# Mutating an antibody Fv against a Microbacteriaceae antitoxin

The target is an antitoxin from Microbacteriaceae.

Target sequence: MSNNTQDEPVQDQNSTTENDKVAGILQQQEADLAGHDEAQVLAALRQRFADGGHEVADDVVAEHARRIAGMEPNRFSQE

Starting Fv, numbered sequentially along each chain: VH: EVQLQESGPSLVKPSQTLSLTCSVTGDSISLHPWSWIRKFPGNKLEYMGYINLSGGTTYHPSLKSRISITRDTSKNQYYLQLNSVTTEDTATYYCASLLGSVWGAGTTVTVSS VL: DIVLTQSPATLSVTPGDSVSLSCRASQSVSDYLHWYQQKSHESPRLLIKYASELHSGIPSRFSGSGSGTDFTLSINSVETEDFGMYFCQQLKSNPYTFGGGTKLEIK

The two are predicted to dock like this:
């Protein structure tokens, strides 16, 4: 049993598909870089996908980067 | 190819809750943000809100008190719930990708006694 | 809310004419402006994304220009399948909003 975020996950944790891993990276980028410069978001996404060994088509990565750059920053919610 | 299909009742009584389902095929809903949009009689479009990849939601401020967008990633579906409807909620309801590249066919909902 | 004002409300043309449709935003939306076509009994179809990028599969007779507050959708040599409603949408700020539409109809 792990008691926090761990370096070596327990093997009987929830299964993760490739899509779930890619979605997690995108979610973290939204949290970290919403509203930031598009080039910064793109570089960060490329690096994270490369680090995880995920093959995401370049045009798909670019579209996400542009979407994230256009999001309102998460610091202040407006409703 | 990504396809979206709305389903739900075509007639809802005032003060009740409108509940719609969007079924998505051809991609995982966990990889994109998804939206609900409605078109009123008279050709006016309103962006109701969306659900992002984390499951967090952003709503049109005028609907915030009575709208809920949720999802079930295991069924590859996401949902609209609009509480306390009135005749002013009569519209064609669409599910769509957040950036508008894919739309469902739309479902017409009438709110009437 | 950012208001998008489309003009004209109706544009009557003959096939082969070239036309321009206007969308004006009440405040800057940078290039976060999309254009859609909606024909009778169909859902909207994305034509132009981010003010000027032609969406995949859309004929090159469609083009978009502008940034900030003034945007234009141009159709070079209108074809019979182009008649219908055209909407702009801003995606800069919540709530995302649509313009009131321009009806392109046969003269």
């Amino acid at each position: 049993m792990s008691n926090n975020t761990q370096d070596e996950p327990v093997q009987d944790q929830n299964s993760t598909t490739e899509n779930d891993k890619v979605a997690g990276i995108l979610q973290q980028q939204e949290a970290d870089l919403a509203g930031h410069d598009e080039a910064q978001v793109l570089a960060a996404l490329r690096q994270r996908f490369a680090d995880g060994g995920h093959e995401v088509a370049d045009d798909v990565v670019a579209e996400h980067a542009r979407r994230i750059a256009g999001m309102e920053p998460n610091r202040f919610s407006q409703e | 190819e990504v396809q979206l299909q709305e389903s739900g009742p075509s007639l809802v009584k005032p003060s009740q809750t409108l509940s719609l389902t969007c079924s998505v095929t051809g991609d995982s809903i966990s990889l994109h943000p998804w939206s609900w949009i409605r078109k009123f009689p008279g050709n006016k479009l309103e962006y109701m809100g969306y659900i992002n990849l984390s499951g967090g939601t952003t709503y049109h401020p005028s609907l915030k008190s009575r709208i809920s967008i949720t999802r079930d990633t295991s069924k590859n579906q996401y949902y609209l719930q609009l509480n306390s409807v009135t005749t002013e909620d009569t519209a064609t309801y669409y599910c769509a990708s957040l950036l508008g590249s894919v739309w469902g066919a739309g479902t017409t909902v009438t709110v009437s006694s | 809310d950012i208001v998008l004002t489309q003009s004209p409300a109706t544009l009557s043309v003959t096939p082969g004419d070239s036309v321009s449709l206007s969308c004006r935003a009440s405040q800057s939306v940078s290039d976060y402006l999309h254009w859609y076509q909606q024909k009778s009994h169909e859902s909207p179809r994305l034509l132009i994304k981010y003010a000027s990028e032609l969406h995949s599969g859309i004929p090159s007779r469609f083009s978009g220009s502008g940034s900030g507050t003034d945007f234009t959708l141009s159709i070079n040599s209108v074809e019979t399948e182009d008649f219908g409603m055209y909407f702009c949408q801003q995606l800069k700020s919540n709530p995302y909003t649509f313009g009131g539409g321009t009806k392109l109809e046969i003269k």

All structures and binding effects here are model predictions, and none should be taken as an experimental finding.

## The heavy-chain loops

As long as heavy L31→F, P33→E and S54→E are included, the binder is predicted to underperform the parent sequence, here the starting Fv. In the parent, heavy L31 rests against target N19, V22 and A23, heavy P33 against target R67, and heavy S54 against target Q27. The mutant cannot be placed reliably. Added bulk and charge may crowd these contacts, but no single mutation can be blamed.

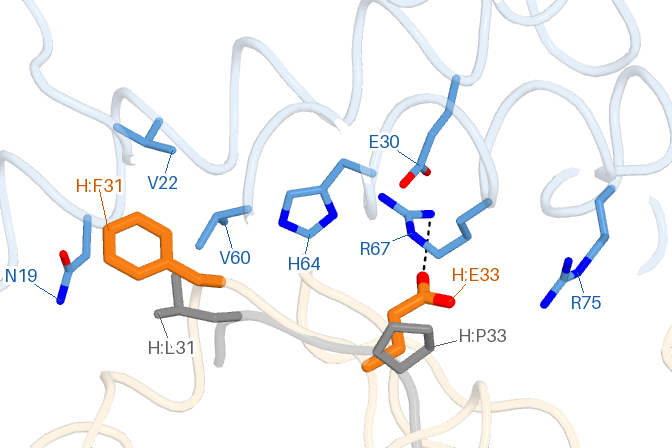
Heavy L31→F and P33→E, with old side chains gray, new ones orange, and target residues including N19, V22 and R67 blue. The close-ups each come from a single predicted structure, whose polar contacts are dashed; only those that persist from model to model count as bonds in the text.

Relative to the parent sequence, heavy N52→Q with L98→E seems, in the model, to favor complex formation. Heavy 52 trades a glancing contact with target E30 for one with target M71. Heavy L98 has no steady partner, whereas the glutamate just reaches target R67, suggesting charge attraction. Light Y32 loses its hydrogen bond to the backbone of target R66, yet the pair is carried forward.

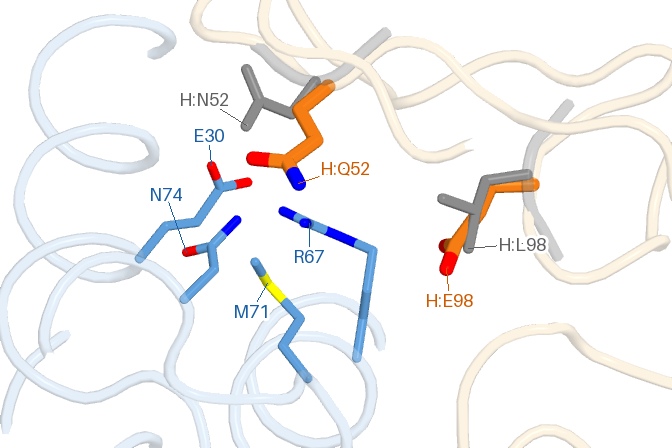
Heavy N52→Q and L98→E with target E30, R67 and M71.

The heavy L53→P mutant is predicted to associate far less readily than the parent sequence, and its position on the target becomes uncertain. The leucine lies against target L26 and Q27, and its backbone hydrogen-bonds to the latter. Proline has less nonpolar reach, lacks an amide hydrogen and constrains the loop, any of which could spoil the fit of CDR-H2.

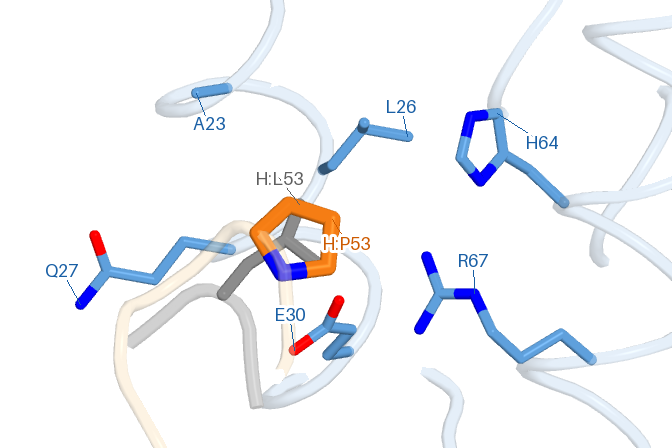
Heavy L53→P with target L26, Q27 and their neighbors.

## Heavy L31 and the light-chain contacts

In comparison to the parent sequence, the binder carrying heavy L31→W and light Y50→L shows a large predicted loss of affinity. No dependable complex emerges. Tryptophan may be too big for the spot leucine occupies beside target N19, V22 and A23, while the light-chain mutation removes the ring that lies against target R66. Either could be responsible.

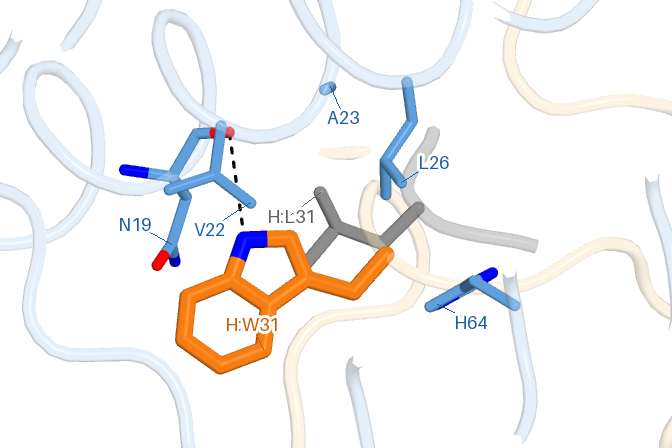
Heavy L31→W with target N19, V22 and A23.

With light K92→D and N94→H included, the binder is expected to fall far short of the parent sequence. In the parent, light K92 grazes target G70 and E72, and light N94 makes a backbone hydrogen bond to target E72. The mutant has no clear binding mode. Replacing a positive charge with a negative one beside a glutamate is a plausible cause, though histidine may also disturb CDR-L3.

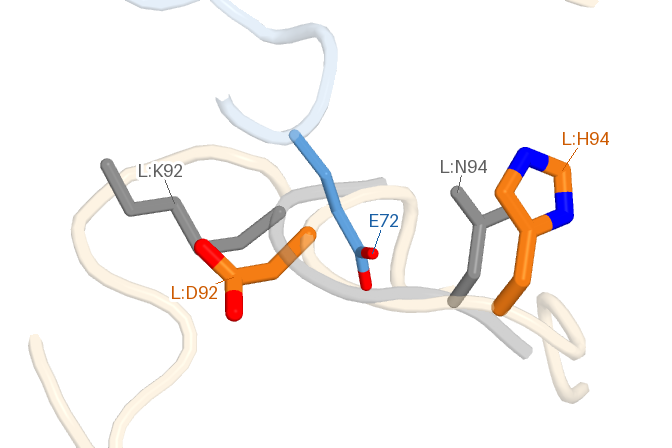
Light K92→D and N94→H with target E72.

## Around CDR-H1

Relative to the parent sequence, heavy H32→N is predicted to favor complex formation. Both histidine and asparagine only brush target H64, so the contacts do not explain the gain. The smaller side chain might simply sit better within the loop. This mutation joins the parent.

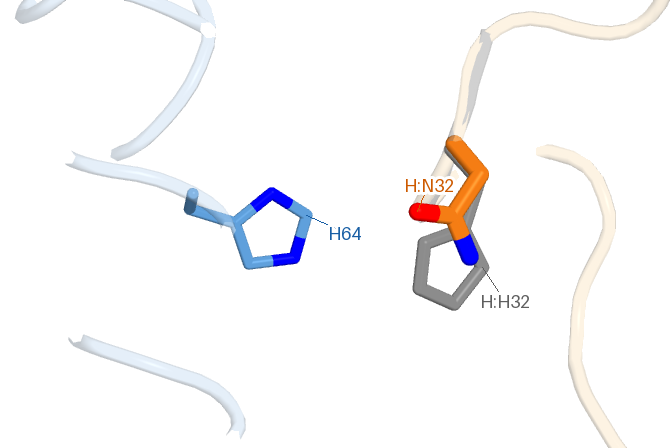
Heavy H32→N with target H64.

The mutant combining heavy S30→D, heavy L31→N and light Y32→W is modelled as associating much less readily than the parent sequence. Heavy S30 skims target N19 and A23, heavy L31 covers those and target V22, and light Y32 lies over target G70. After mutation, the model cannot settle on a complex. Asparagine is a poor chemical match for valine and alanine, but the added charge or larger ring could matter too.

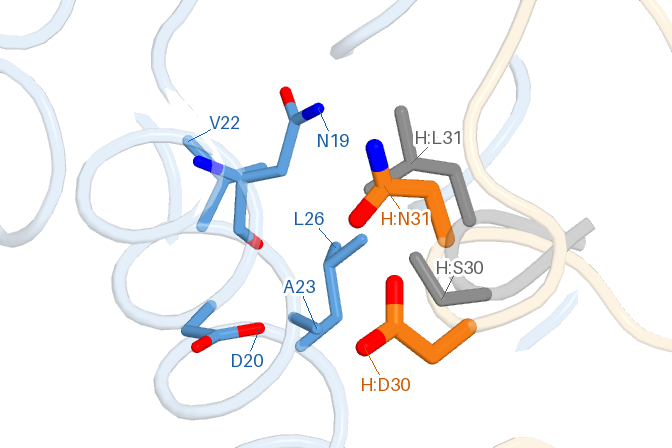
Heavy S30→D and L31→N with target N19, D20, V22 and A23.

Compared with the parent sequence, the binder carrying heavy P33→A shows a large drop in computed affinity. The proline ring presses against target R67, whereas alanine keeps no steady contact. Heavy L53 also stops resting on target Q27. Backbone hydrogen bonds appear from heavy L53 to target Q27 and from light N94 to target E72, without compensating. Proline probably supplies both a surface for the arginine and a well-defined loop shape.

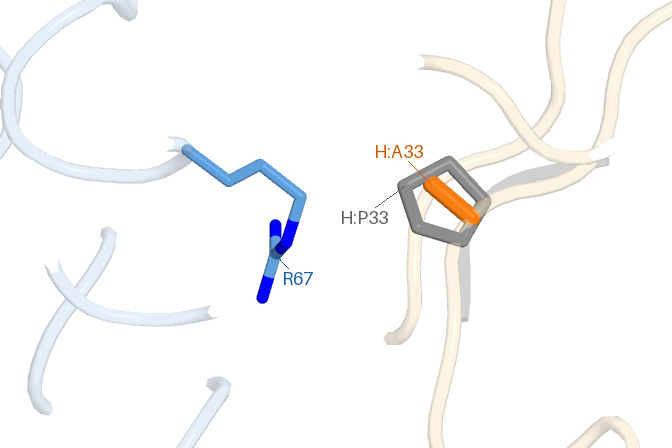
Heavy P33→A with target R67.

As long as heavy S28→N, L31→N and L53→F are present, the binder is predicted to trail the parent sequence badly, with no trustworthy placement. Heavy S28 only grazes target N19, so I suspect the leucines. Heavy L31 gives way to a polar group beside target V22 and A23, and heavy L53 to a bulky ring beside target L26 and Q27.

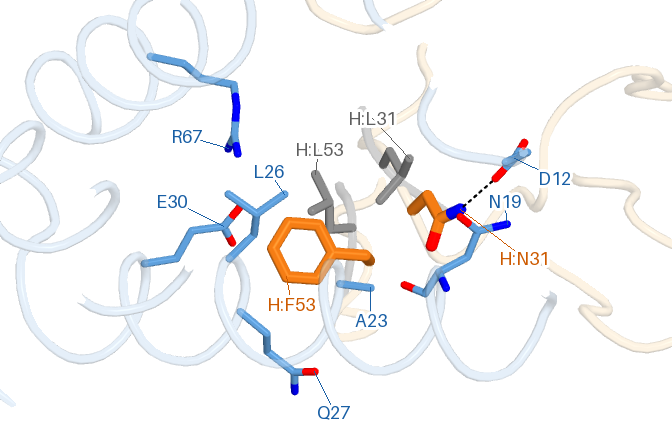
Heavy L53→F and L31→N with target N19, A23, L26 and Q27.

## The light-chain loops and CDR-H2

Relative to the parent sequence, light H55→A with L91→T appears in the model to disfavor complex formation. Neither position touches the target steadily, before or after. However, heavy L99 loses its contact with target R67, while heavy L53 gains a backbone hydrogen bond to target Q27. The effect is probably indirect, perhaps through weaker support for CDR-H3.

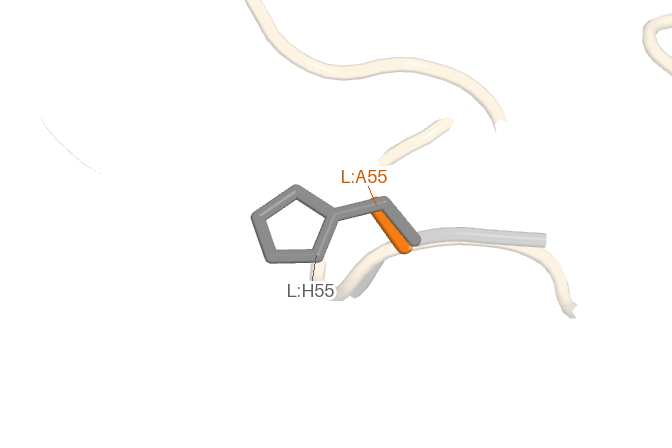
Light H55→A, with no target residue near enough to draw.

The mutant with heavy L53→E and light Y32→F is expected to associate far less readily than the parent sequence. Its binding mode is unresolved. Glutamate puts a charge where leucine meets target L26 and Q27, which probably suits the nonpolar part of that surface poorly. Phenylalanine retains a ring that could cover target G70, but the missing hydroxyl may also contribute.

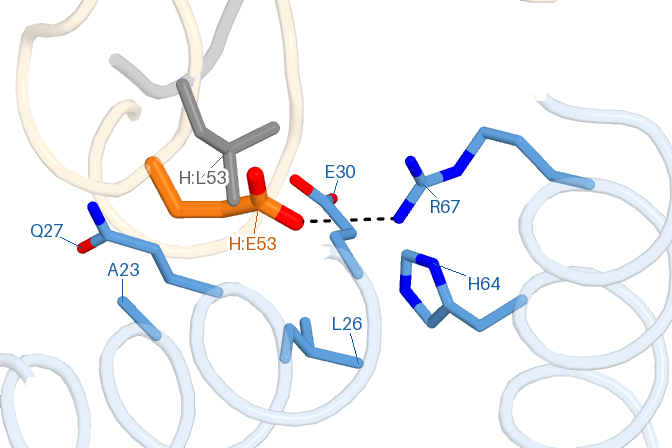
Heavy L53→E with target L26, Q27 and E30.

In comparison to the parent sequence, the binder carrying heavy L53→I, G56→E and T58→V shows a predicted gain in affinity. Heavy 53 shifts from target L26 and Q27 to target A23 and L26, a fully nonpolar pair well suited to isoleucine. Heavy S54 now rests on target Q27, and light N94 gains a hydrogen bond to target E72. Heavy 56 and 58 have no steady target contact in either form, though they could help indirectly. All three mutations are kept.

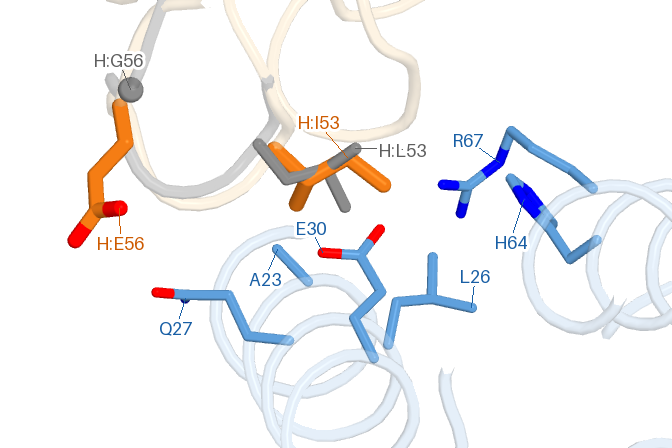
Heavy L53→I and G56→E with target A23, L26 and Q27.

With light D31→N and Y50→F included, the binder is predicted to underperform the parent sequence. The salt bridge from light D31 to target R66 dwindles to a faint contact, while light F50 still lies against that arginine as the tyrosine does. Light Y32 gains a hydrogen bond to the backbone of target G70, and light N94 loses one to target E72. The lost charge pair is the likeliest explanation, although it is not tested alone.

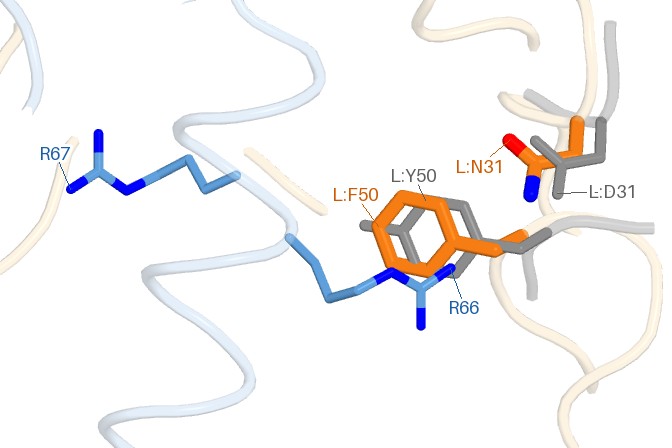
Light Y50→F and D31→N with target R66 and R67.

## Along the target helices

Relative to the parent sequence, heavy S28→T, heavy L31→M and light K49→P are predicted to strongly disfavor complex formation. Heavy T28 sits more firmly on target N19 than serine does. Heavy M31 keeps target N19 and V22 and adds a backbone hydrogen bond to target H64, but lets go of target A23. Light 49 loses its slight contact with target E63, and light N94 loses a hydrogen bond to target E72. These modest changes hardly explain so large a loss, and I suspect the proline distorts the framework just before CDR-L2.

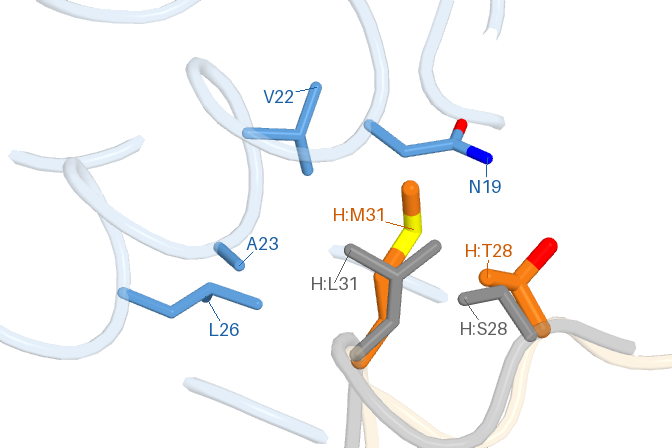
Heavy L31→M and S28→T with target N19, V22 and A23.

The heavy I53→S and S54→Y mutant is modelled as associating far less readily than the parent sequence, and cannot be positioned with any assurance. Serine removes the nonpolar bulk that covers target A23 and L26, while tyrosine puts a large ring where a small residue meets target Q27. The arrangement of side-chain sizes is thus reversed, probably against the shape of the helix.

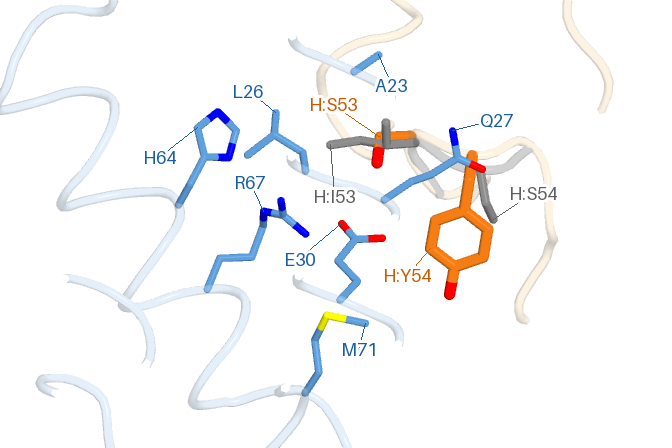
Heavy I53→S and S54→Y, overlaid on the parent's pose, with target A23, L26 and Q27.

Compared with the parent sequence, the binder carrying heavy E98→L shows a loss of predicted affinity. The glutamate just reaches target R67, and leucine has no steady contact. This reversion isolates heavy 98 and supports a contribution from the glutamate, probably because charges attract even without a close salt bridge.

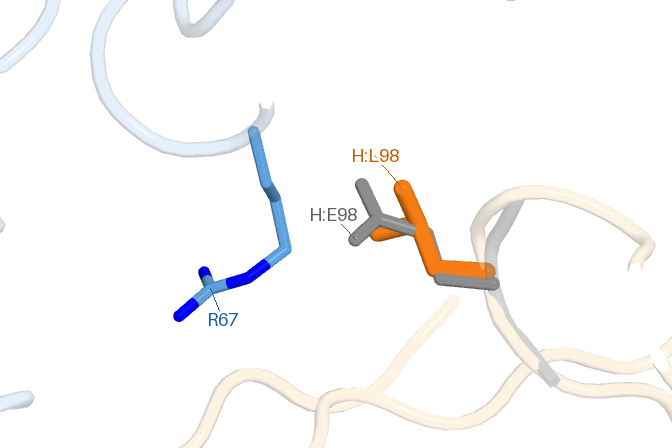
Heavy E98→L with target R67.

As long as heavy S54→V, heavy L99→V and light Y50→V are included, the binder is expected to fall well below the parent sequence. The whole pose shifts. Heavy 54 leaves target Q27 for target Q28 and D32, with a backbone hydrogen bond to the latter. Heavy 99 moves from target R67 to R75 and F76, and light 50 from target R66 to F76. Heavy L31 loses target N19, heavy P33 loses target R67, and light D31 loses its salt bridge to target R66. The shorter side chains at heavy 99 and light 50 may no longer hold the arginines, and the new contacts do not make up for it.

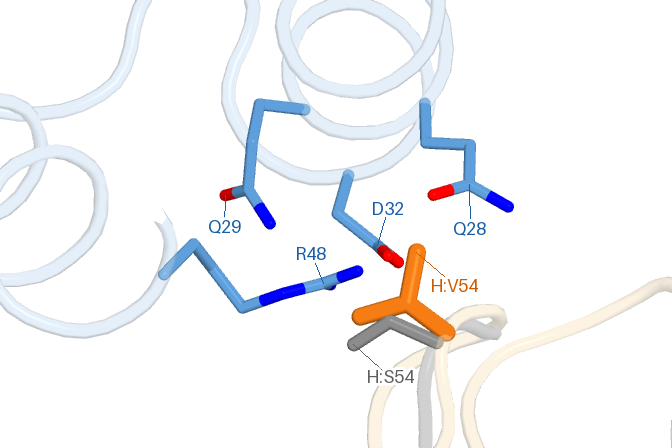
Heavy S54→V, with the parent overlaid on the mutant's pose, near target Q28, Q29 and D32.

## What the target wants from a binder

The best design carries heavy H32→N, N52→Q, L53→I, G56→E, T58→V and L98→E. It is predicted to bind far better than the starting Fv, with moderate confidence in the interface.

Final sequence: VH: EVQLQESGPSLVKPSQTLSLTCSVTGDSISLNPWSWIRKFPGNKLEYMGYIQISGETVYHPSLKSRISITRDTSKNQYYLQLNSVTTEDTATYYCASELGSVWGAGTTVTVSS VL: DIVLTQSPATLSVTPGDSVSLSCRASQSVSDYLHWYQQKSHESPRLLIKYASELHSGIPSRFSGSGSGTDFTLSINSVETEDFGMYFCQQLKSNPYTFGGGTKLEIK

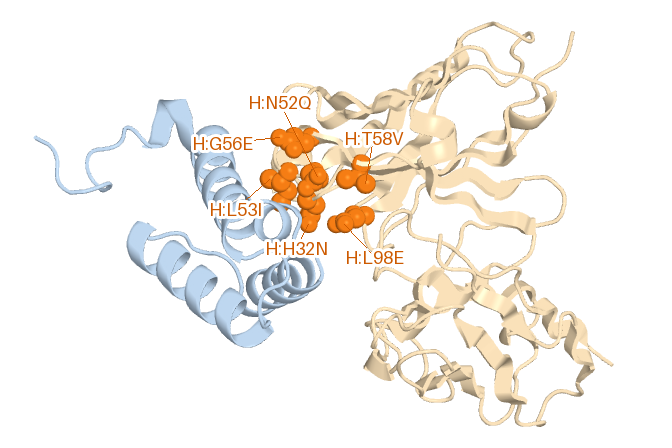
The final complex, with the target pale blue, the binder pale orange and mutated side chains as orange spheres.

The predictions favor medium-sized aliphatic residues against the target helix bearing N19, V22, A23 and L26: leucine at heavy 31 and isoleucine or leucine at heavy 53. Next door, a small serine at heavy 54 suits target Q27. Every mutant that replaces heavy L31 fares worse, though always alongside other mutations.

Target R66 and R67 appear to want both surfaces to lie against and negative charge nearby. Heavy P33, L99 and E98 serve target R67, while the ring of light Y50 and the carboxylate of light D31 serve target R66. Further along, light Y32 covers target G70 and light N94 hydrogen-bonds to target E72. Asparagine is preferred over histidine at heavy 32, for reasons the contacts leave open.

Single mutations argue most directly against proline at heavy 53, alanine at heavy 33 and leucine at heavy 98. More tentatively, the predictions discourage aromatic or polar residues at heavy 31 and 53, bulk at heavy 54, loss of the charge at light 31, an acid at light 92 and proline at light 49.